User: The target is the pyocin activator protein PrtN, from Alphaproteobacteria, and the binder is a nanobody. Residues are numbered sequentially along each chain.
Target sequence: MGTQETSDTLWMLMARYRGAATIPLETVCQDHFGGMLVKVFLRKHADGEINLPVIRMTESQKAPRYVHVSDLARYIDKRHREAEKEAR
Starting binder sequence, the first reference: QVQLQESGGGLVQAGGSLRLSCAKSGRTFSTKSMGWFRQAPGKEREFVAAINWIRGSTNYADSVKGRFTILRDKGMNTAYLQMNSLEPEDTAVYYCAAVVRPPGSPRLLVFWGQGTQVTVSS

Predicted structure:
């Protein structure tokens, strides 16, 4: 299966994001999704194309959206494993 | 709950050494890694070092490579940060962090220590 432990990826993300537990969704889109617009990300998320949990800290529609670093680490590792299989 | 007890900080002259300890206790979640961040006054928190709990492999910030060594003692559930050749720029509050996995969960959790002050005088 994968050759990289999720905890290694998690430490690299925490190092990049200064130990924060959550990352603003706009930042995730910029840093990990090639600058994808948040609204494009959310449409793909709703369609099931991006399986990365998104957090709102309150129920307000205006509440900022975040991604938990451990979820991002797991997502990155999953995409890595998928890419390894395709590179055969 | 998981608790992290940090110790070993203090005041040291430039060029000196300190060893920080971080003991994990409480719930017996599987430890995946432990490490340290630090935060100096007026600056953002920055990564220092981490160790994989099973393999023992390590990662260091460039600013501490060659001077700091992270170690683990699985039997004592404790990580250590040996800090040599300390410089005034190393002055900060050092925070231990532990990455654990609850039984039956794919999700990793991060627990933080209370922080310990390290002050390096010139």
């Amino acid at each position: 299966m994968g050759t990289q432990e999720t905890s290694d990826t998690l430490w690299m993300l925490m190092a990049r994001y200064r130990g924060a537990a959550t990352i603003p969704l706009e930042t995730v889109c910029q840093d990990h999704f090639g600058g994808m617009l948040v609204k494009v990300f959310l449409r793909k998320h709703a369609d099931g194309e991006i399986n990365l949990p998104v957090i709102r800290m309150t129920e307000s529609q205006k509440a900022p959206r975040y991604v938990h670093v451990s979820d991002l680490a797991r997502y990155i590792d999953k995409r890595h494993r998928e890419a390894e299989k395709e590179a055969r | 709950q998981v608790q992290l007890q940090e110790s070993g900080g203090g005041l040291v002259q430039a060029g000196g050494s300190l060893r920080l300890s971080c003991a994990k206790s409480g719930r017996t979640f599987s430890t995946k890694s432990m490490g340290w961040f630090r935060q100096a006054p007026g600056k953002e928190r920055e990564f220092v070092a981490a160790i994989n709990w099973i393999r023992g492999s390590t990662n260091y910030a460039d600013s501490v490579k060659g001077r700091f060594t992270i170690l683990r003692d699985k039997g004592m559930n404790t990580a250590y940060l040996q800090m040599n050749s300390l410089e005034p720029e190393d002055t900060a509050v050092y925070y231990c962090a532990a990455v654990v996995r609850p039984p039956g969960s794919p999700r990793l959790l991060v627990f933080w220590g209370q922080g310990t002050q390290v002050t390096v005088s010139s």
Everything said here about structure, or about binding getting better, worse or staying level, is calculated, not measured at the bench.
The first mutation is glutamine in place of Ala50, in the binder's CDR2. Ala50 lies against the target's Trp11. Tighter or looser binding after that change?

Reply: Neither, really, in the predictions. Gln50 still rests on Trp11, and the longer, polar side chain picks up no new partner, which may be why little changes. The reference stays as it was.

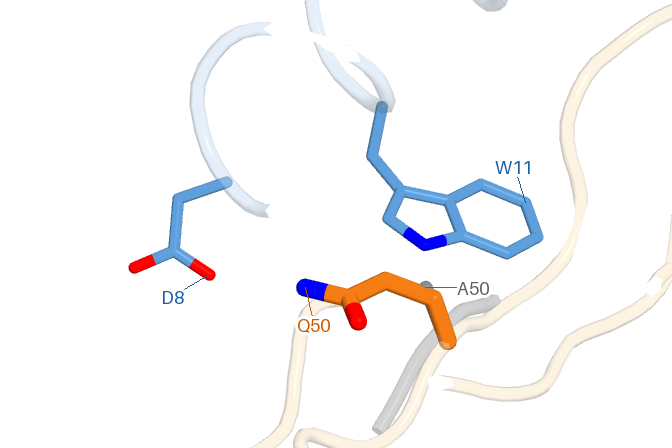
Glutamine in place of Ala50, with the target's Asp8 and Trp11; the old side chain is gray, the new one orange and the target blue. Dashes in these pictures mark polar contacts in a single prediction; the discussion ignores those that don't recur across predictions.

User: Next is CDR1, where the binder's Ser33 hydrogen-bonds to the target's Trp11 and also lies against it. Suppose someone swapped in glycine in place of Ser33. Would that be an upgrade for binding?

Reply: Yes, a predicted upgrade, and this candidate becomes the reference. The contacts don't explain it well: the hydrogen bond goes, Gly33 only grazes Trp11, and the binder's Phe47 loses its contact with Trp11. The binder's Trp112 does gain contact with the target's Met14. Perhaps a smaller residue simply eases crowding beside the large Trp11.

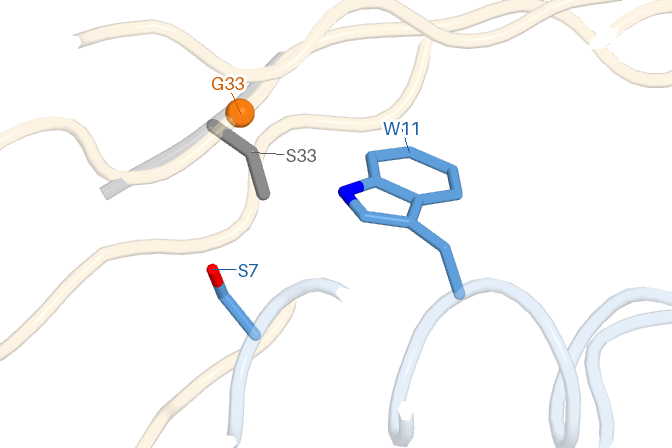
Glycine in place of Ser33, beside the target's Ser7 and Trp11.

User: Now CDR3. The binder's Leu108 nestles against the target's Thr6, Ser7 and Leu10, and its backbone hydrogen-bonds to Ser70. Is arginine in place of Leu108 expected to increase the affinity of the binder for the target?

Reply: No; a large decrease is expected. The model can't settle on a reliable placement for this candidate, so its contacts can't be read. A likely reason is that a long, charged side chain poorly replaces a greasy one next to Leu10. The reference keeps Leu108.

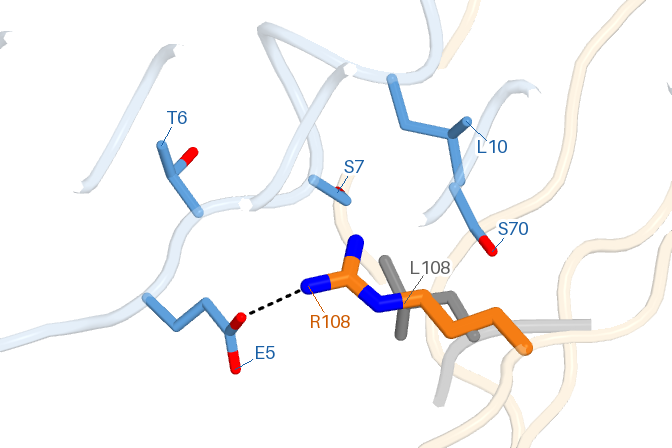
Arginine in place of Leu108, with the target's Glu5, Thr6, Ser7, Leu10 and Ser70.

User: What about asparagine in place of Leu108, which is smaller and uncharged? Tighter or looser binding?

Reply: Looser, by prediction, though not as drastically as with arginine. Asn108 keeps the backbone hydrogen bond to Ser70 and some contact with Leu10, but loses Thr6 and Ser7. A new backbone hydrogen bond from the binder's Lys32 to Ser7 doesn't make up for it. The polar side chain probably gives less hydrophobic contact than leucine. The reference is unchanged.

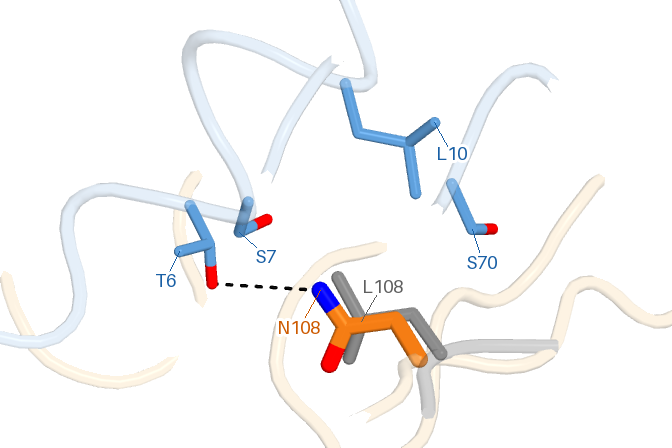
Asparagine in place of Leu108, with the target's Thr6, Ser7, Leu10 and Ser70.

User: Back to CDR1, where the reference now has Gly33, just brushing the target's Trp11. Suppose someone swapped in arginine in place of Gly33. Would that be an upgrade for binding?

Reply: No, a steep downgrade in the predictions, with no trustworthy pose to read contacts from. Going from no side chain to a long, charged one probably demands room that this spot beside Trp11 lacks. Gly33 stays.

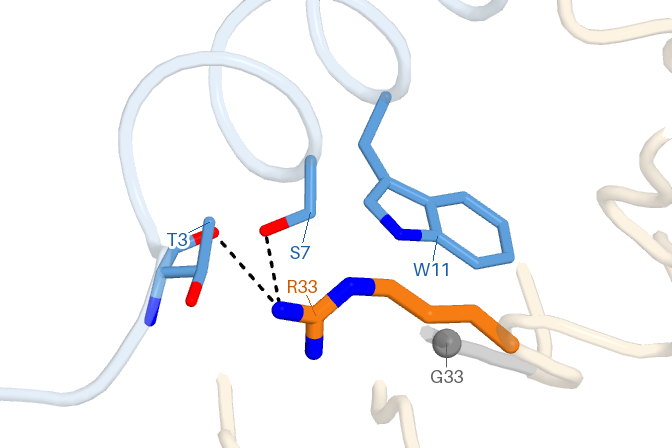
Arginine in place of Gly33, near the target's Thr3, Ser7 and Trp11.

User: Its neighbor in CDR1, the binder's Lys32, sits against the target's Ser7. Is isoleucine in place of Lys32 expected to increase the affinity of the binder for the target?

Reply: No; a decrease is expected. Yet Ile32 touches both Thr3 and Ser7, so the contacts, if anything, look fuller, and they don't account for the loss. Lys32 remains in the reference.

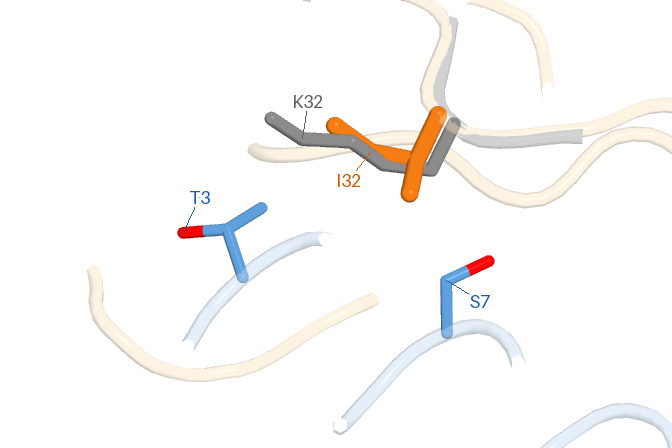
Isoleucine in place of Lys32, with the target's Thr3 and Ser7.

User: In CDR2, the binder's Asn59 makes only slight contact with the target's Met12. Tighter or looser binding after methionine in place of Asn59?

Reply: Tighter, the predictions say, and this candidate becomes the new reference. Met59 lies against both Trp11 and Met12, while Trp112 gives up its contact with Met14. The likely reason is that a flexible, greasy side chain suits these hydrophobic neighbors better than a polar amide does.

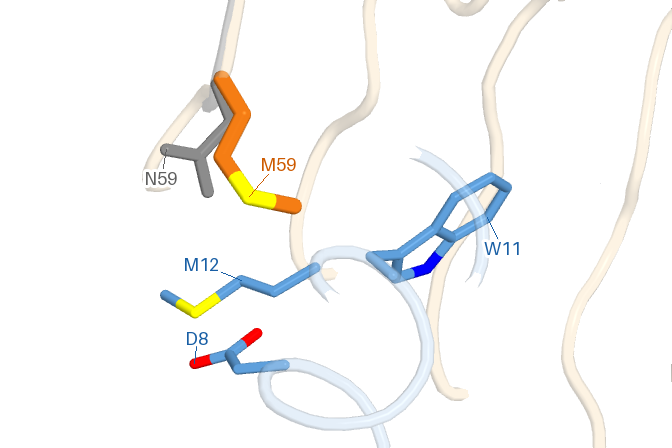
Methionine in place of Asn59, with the target's Asp8, Trp11 and Met12.

User: Return to Leu108, still against Thr6, Ser7 and Leu10 with its backbone bonded to Ser70. Suppose someone swapped in aspartate, a negative charge. Would that be an upgrade for binding?

Reply: No, a predicted downgrade. Asp108 holds on to Leu10 and the backbone hydrogen bond to Ser70 but drops Thr6 and Ser7. Trp112 regains Met14, which isn't enough. A small, charged side chain probably can't replace leucine's hydrophobic contact. The reference keeps Leu108.

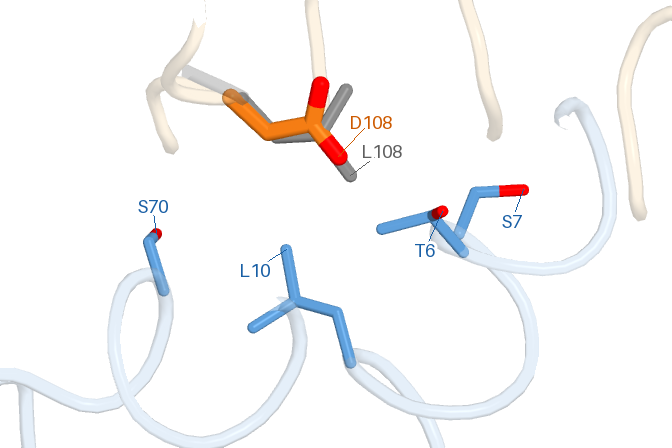
Aspartate in place of Leu108, with the target's Thr6, Ser7, Leu10 and Ser70.

User: Gly35, at the end of the binder's CDR1, comes just within reach of the target's Trp11. Is glutamine in place of Gly35 expected to increase the affinity of the binder for the target?

Reply: No; a large decrease is expected, and the model offers no dependable pose. As with arginine at position 33, the probable problem is added bulk where glycine had left space. The reference stays put.

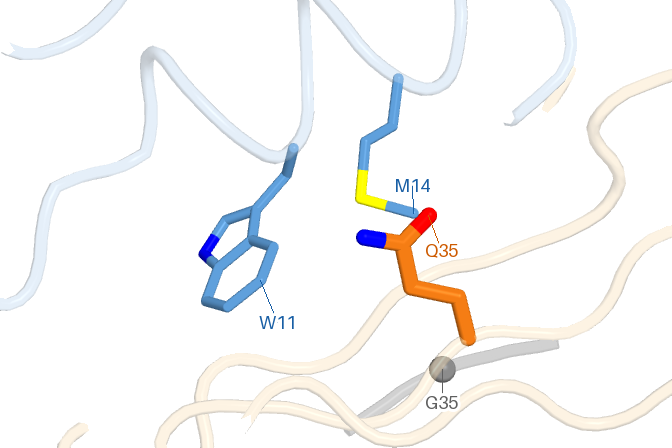
Glutamine in place of Gly35, near the target's Trp11 and Met14.

User: In CDR3, the binder's Pro106 sits at the fringe of the target's Arg74, with hardly any contact. Tighter or looser binding after leucine in place of Pro106?

Reply: Neither, really, as far as the predictions go. Leu106 gains a backbone hydrogen bond to Arg74, yet the candidate comes out level. A bond at this margin may add little. Pro106 is kept.

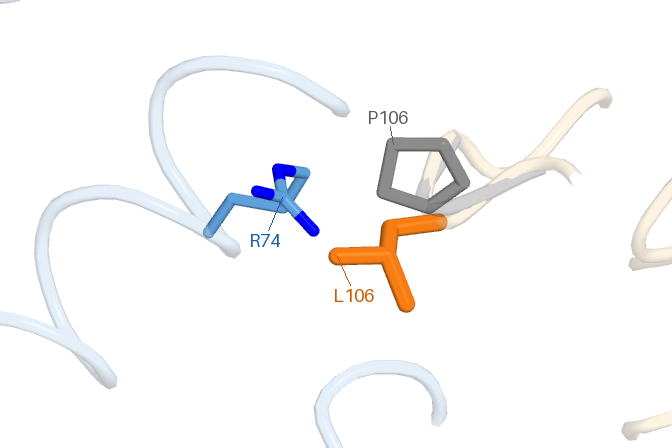
Leucine in place of Pro106, with the target's Arg74.

User: Position 108 again, with the same leucine contacts as before. Suppose someone swapped in lysine in place of Leu108. Would that be an upgrade for binding?

Reply: No, a downgrade is predicted. Lys108 retains Leu10 and the backbone hydrogen bond to Ser70, and Trp112 again reaches Met14, but Thr6 and Ser7 are lost. Lysine is long enough, so size alone isn't the issue; its charge is the likelier drawback. Leu108 stays.

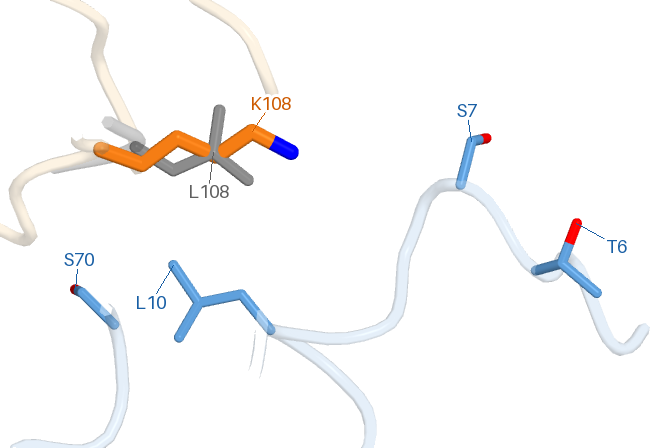
Lysine in place of Leu108, with the target's Thr6, Ser7, Leu10 and Ser70.

User: And threonine in place of Leu108, which is uncharged and partly greasy? Is it expected to increase the affinity of the binder for the target?

Reply: No; a decrease is expected. Thr108 still hydrogen-bonds to Ser70, but the contacts with Thr6, Ser7 and Leu10 all go. The shorter, more polar side chain probably leaves too little hydrophobic surface. The reference doesn't change.

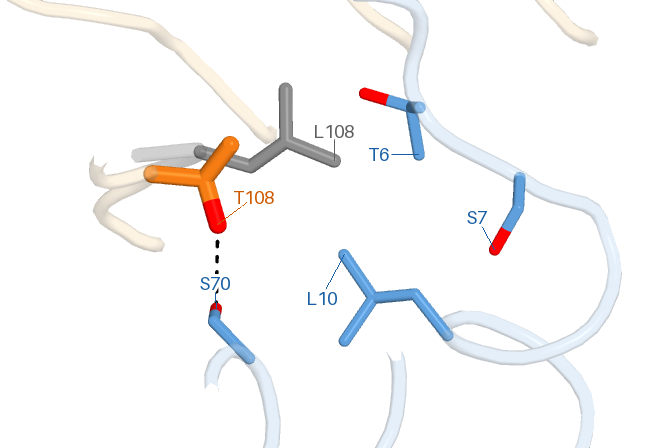
Threonine in place of Leu108, with the target's Thr6, Ser7, Leu10 and Ser70.

User: Elsewhere in CDR3, the binder's Val99 sits against the target's Leu10 and Trp11. Tighter or looser binding after phenylalanine in place of Val99?

Reply: Much looser, by prediction, and without a pose firm enough to interpret. Phenylalanine is hydrophobic too, so its larger, rigid ring is the probable trouble. Val99 remains.

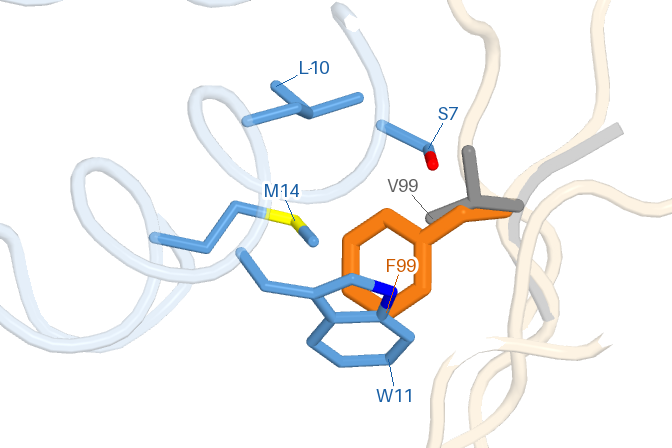
Phenylalanine in place of Val99, laid onto the earlier design's pose, with the target's Ser7, Leu10, Trp11 and Met14.

User: Ala50 still touches Trp11. Suppose someone swapped in leucine there. Would that be an upgrade for binding?

Reply: No, a predicted downgrade. Leu50 also touches Trp11, and Trp112 gains Met14, but the binder's Phe37 and Met59 both lose Trp11. The bulkier leucine may be competing with them for the same surface. Glutamine is long as well and came out level, but it was tried before Met59 was in place. Ala50 stays in the reference.

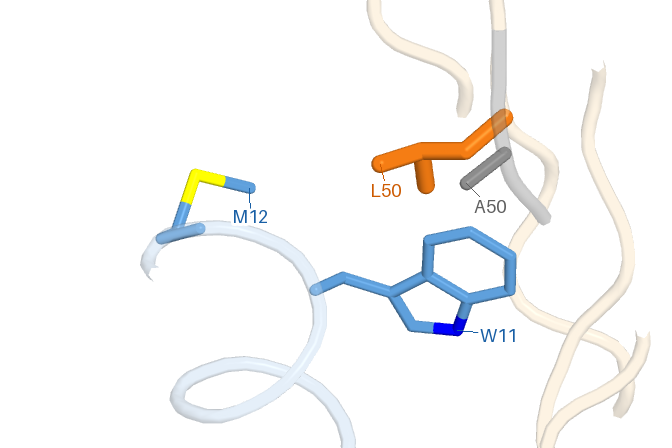
Leucine in place of Ala50, with the target's Trp11 and Met12.

User: Val99 again, against Leu10 and Trp11. Is methionine, longer but flexible, expected to increase the affinity of the binder for the target?

Reply: No; no change is expected. Met99 adds contact with Ser7, and Trp112 gains Met14, while Phe37 loses Trp11. These shifts may roughly cancel. The reference keeps Val99.

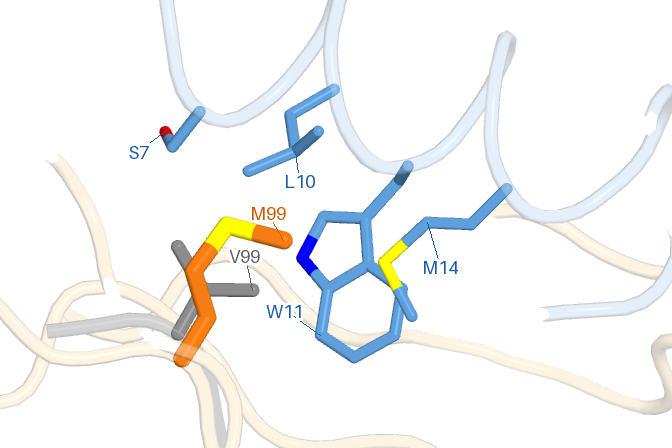
Methionine in place of Val99, with the target's Ser7, Leu10, Trp11 and Met14.

User: Then threonine in place of Val99, close to valine in size but with a hydroxyl group. Tighter or looser binding?

Reply: Tighter, according to the predictions, and this candidate takes over as the reference. Thr99 keeps contact with Leu10 and Trp11 and adds hydrogen bonds to Ser7 and Trp11. Phe47 also touches Trp11 again. Gaining polar bonds without adding bulk is the likely advantage.

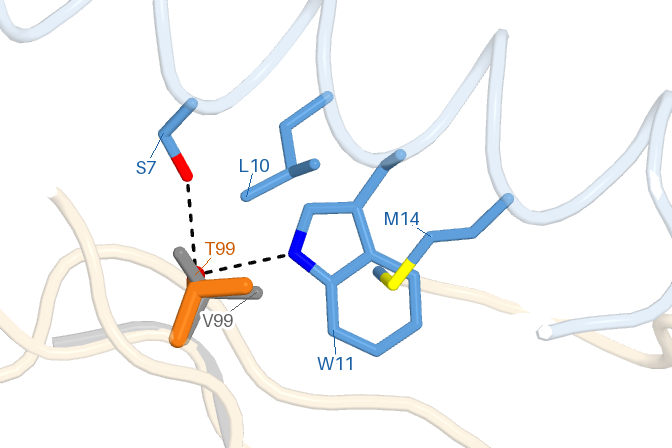
Threonine in place of Val99, with the target's Ser7, Leu10, Trp11 and Met14.

User: In CDR2, the binder's Asn52 hydrogen-bonds to the target's Asp8. Suppose someone swapped in tryptophan in place of Asn52. Would that be an upgrade for binding?

Reply: No, a severe downgrade in the predictions. The whole pose shifts: Trp52 lands against Met14, Ala15, Arg18 and Gly19, the bond to Asp8 disappears, Thr99 loses its hydrogen bond to Ser7, and Phe47 loses Trp11. So large an aromatic side chain probably can't fit without displacing the binder. Asn52 is retained.

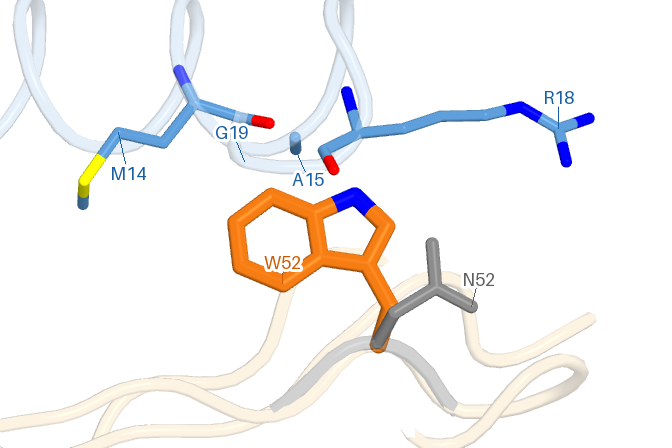
Tryptophan in place of Asn52, the old binder laid onto the new pose, with the target's Met14, Ala15, Arg18 and Gly19.

User: Also in CDR2, the binder's Ile54 makes faint contact with the target's Gln4. Is threonine in place of Ile54 expected to increase the affinity of the binder for the target?

Reply: No; no change is expected. Thr54 has no lasting contact with the target, though Lys32 gains a backbone hydrogen bond to Ser7. Ile54 was contributing little contact to begin with, which fits the level result. The reference stands.

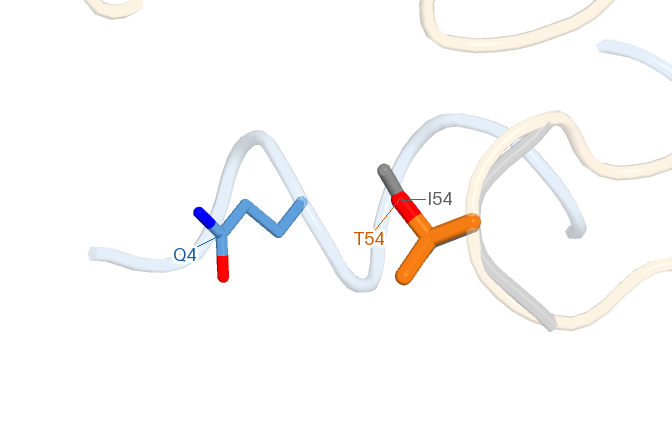
Threonine in place of Ile54, near the target's Gln4.

User: Which design is the overall best, then?

Reply: The reference carrying glycine in place of Ser33, methionine in place of Asn59 and threonine in place of Val99. It is predicted to bind far better than the starting design.
Final binder sequence: QVQLQESGGGLVQAGGSLRLSCAKSGRTFSTKGMGWFRQAPGKEREFVAAINWIRGSTMYADSVKGRFTILRDKGMNTAYLQMNSLEPEDTAVYYCAATVRPPGSPRLLVFWGQGTQVTVSS

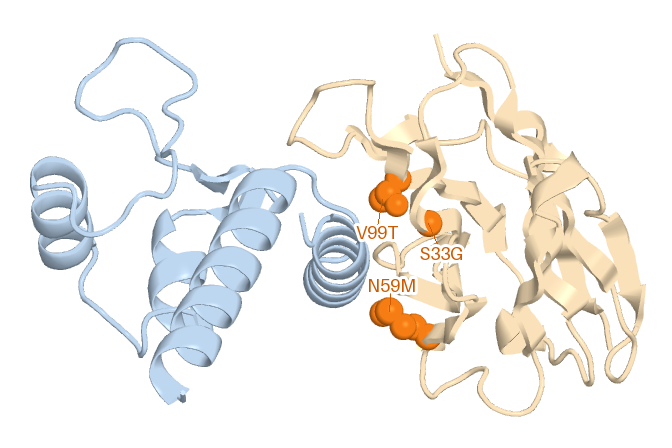
The whole final complex, with the target pale blue, the binder pale orange, and the side chains that differ from the start as orange spheres.

User: What does this target want from a binder?

Reply: The predictions favor a binder built around the target's Trp11, with close-fitting, mostly hydrophobic contacts. Position 108 wants leucine: every polar or charged replacement tried there is predicted to be worse, even when the hydrogen bond to Ser70 survives. Position 59 favors a greasy, flexible side chain such as methionine, beside Trp11 and Met12. Position 99 favors something compact that can also hydrogen-bond, as threonine does; methionine is tolerated in place of valine, but phenylalanine is not.

Near Trp11, small residues look safest at 33, 35 and 50. Glycine is favored at 33, and large side chains at 33 and 35 are predicted to be very costly. At 50, leucine hurts while glutamine is neutral, so bulk isn't the whole story. Lysine is preferred over isoleucine at 32, for reasons the contacts don't show. Asn52, which bonds to Asp8, shouldn't give way to tryptophan, while 54 and 106 seem forgiving of the single change tried at each.

Charge appears useful where it meets its opposite. In the final model, the binder's Glu44 pairs with the target's Arg18, Arg55 with Glu5, and Arg107 with Asp71. Phe37 and Phe47 add aromatic contact with Trp11. None of these positions was varied, so keeping them is a sensible inference from the modelled contacts, not a tested lesson.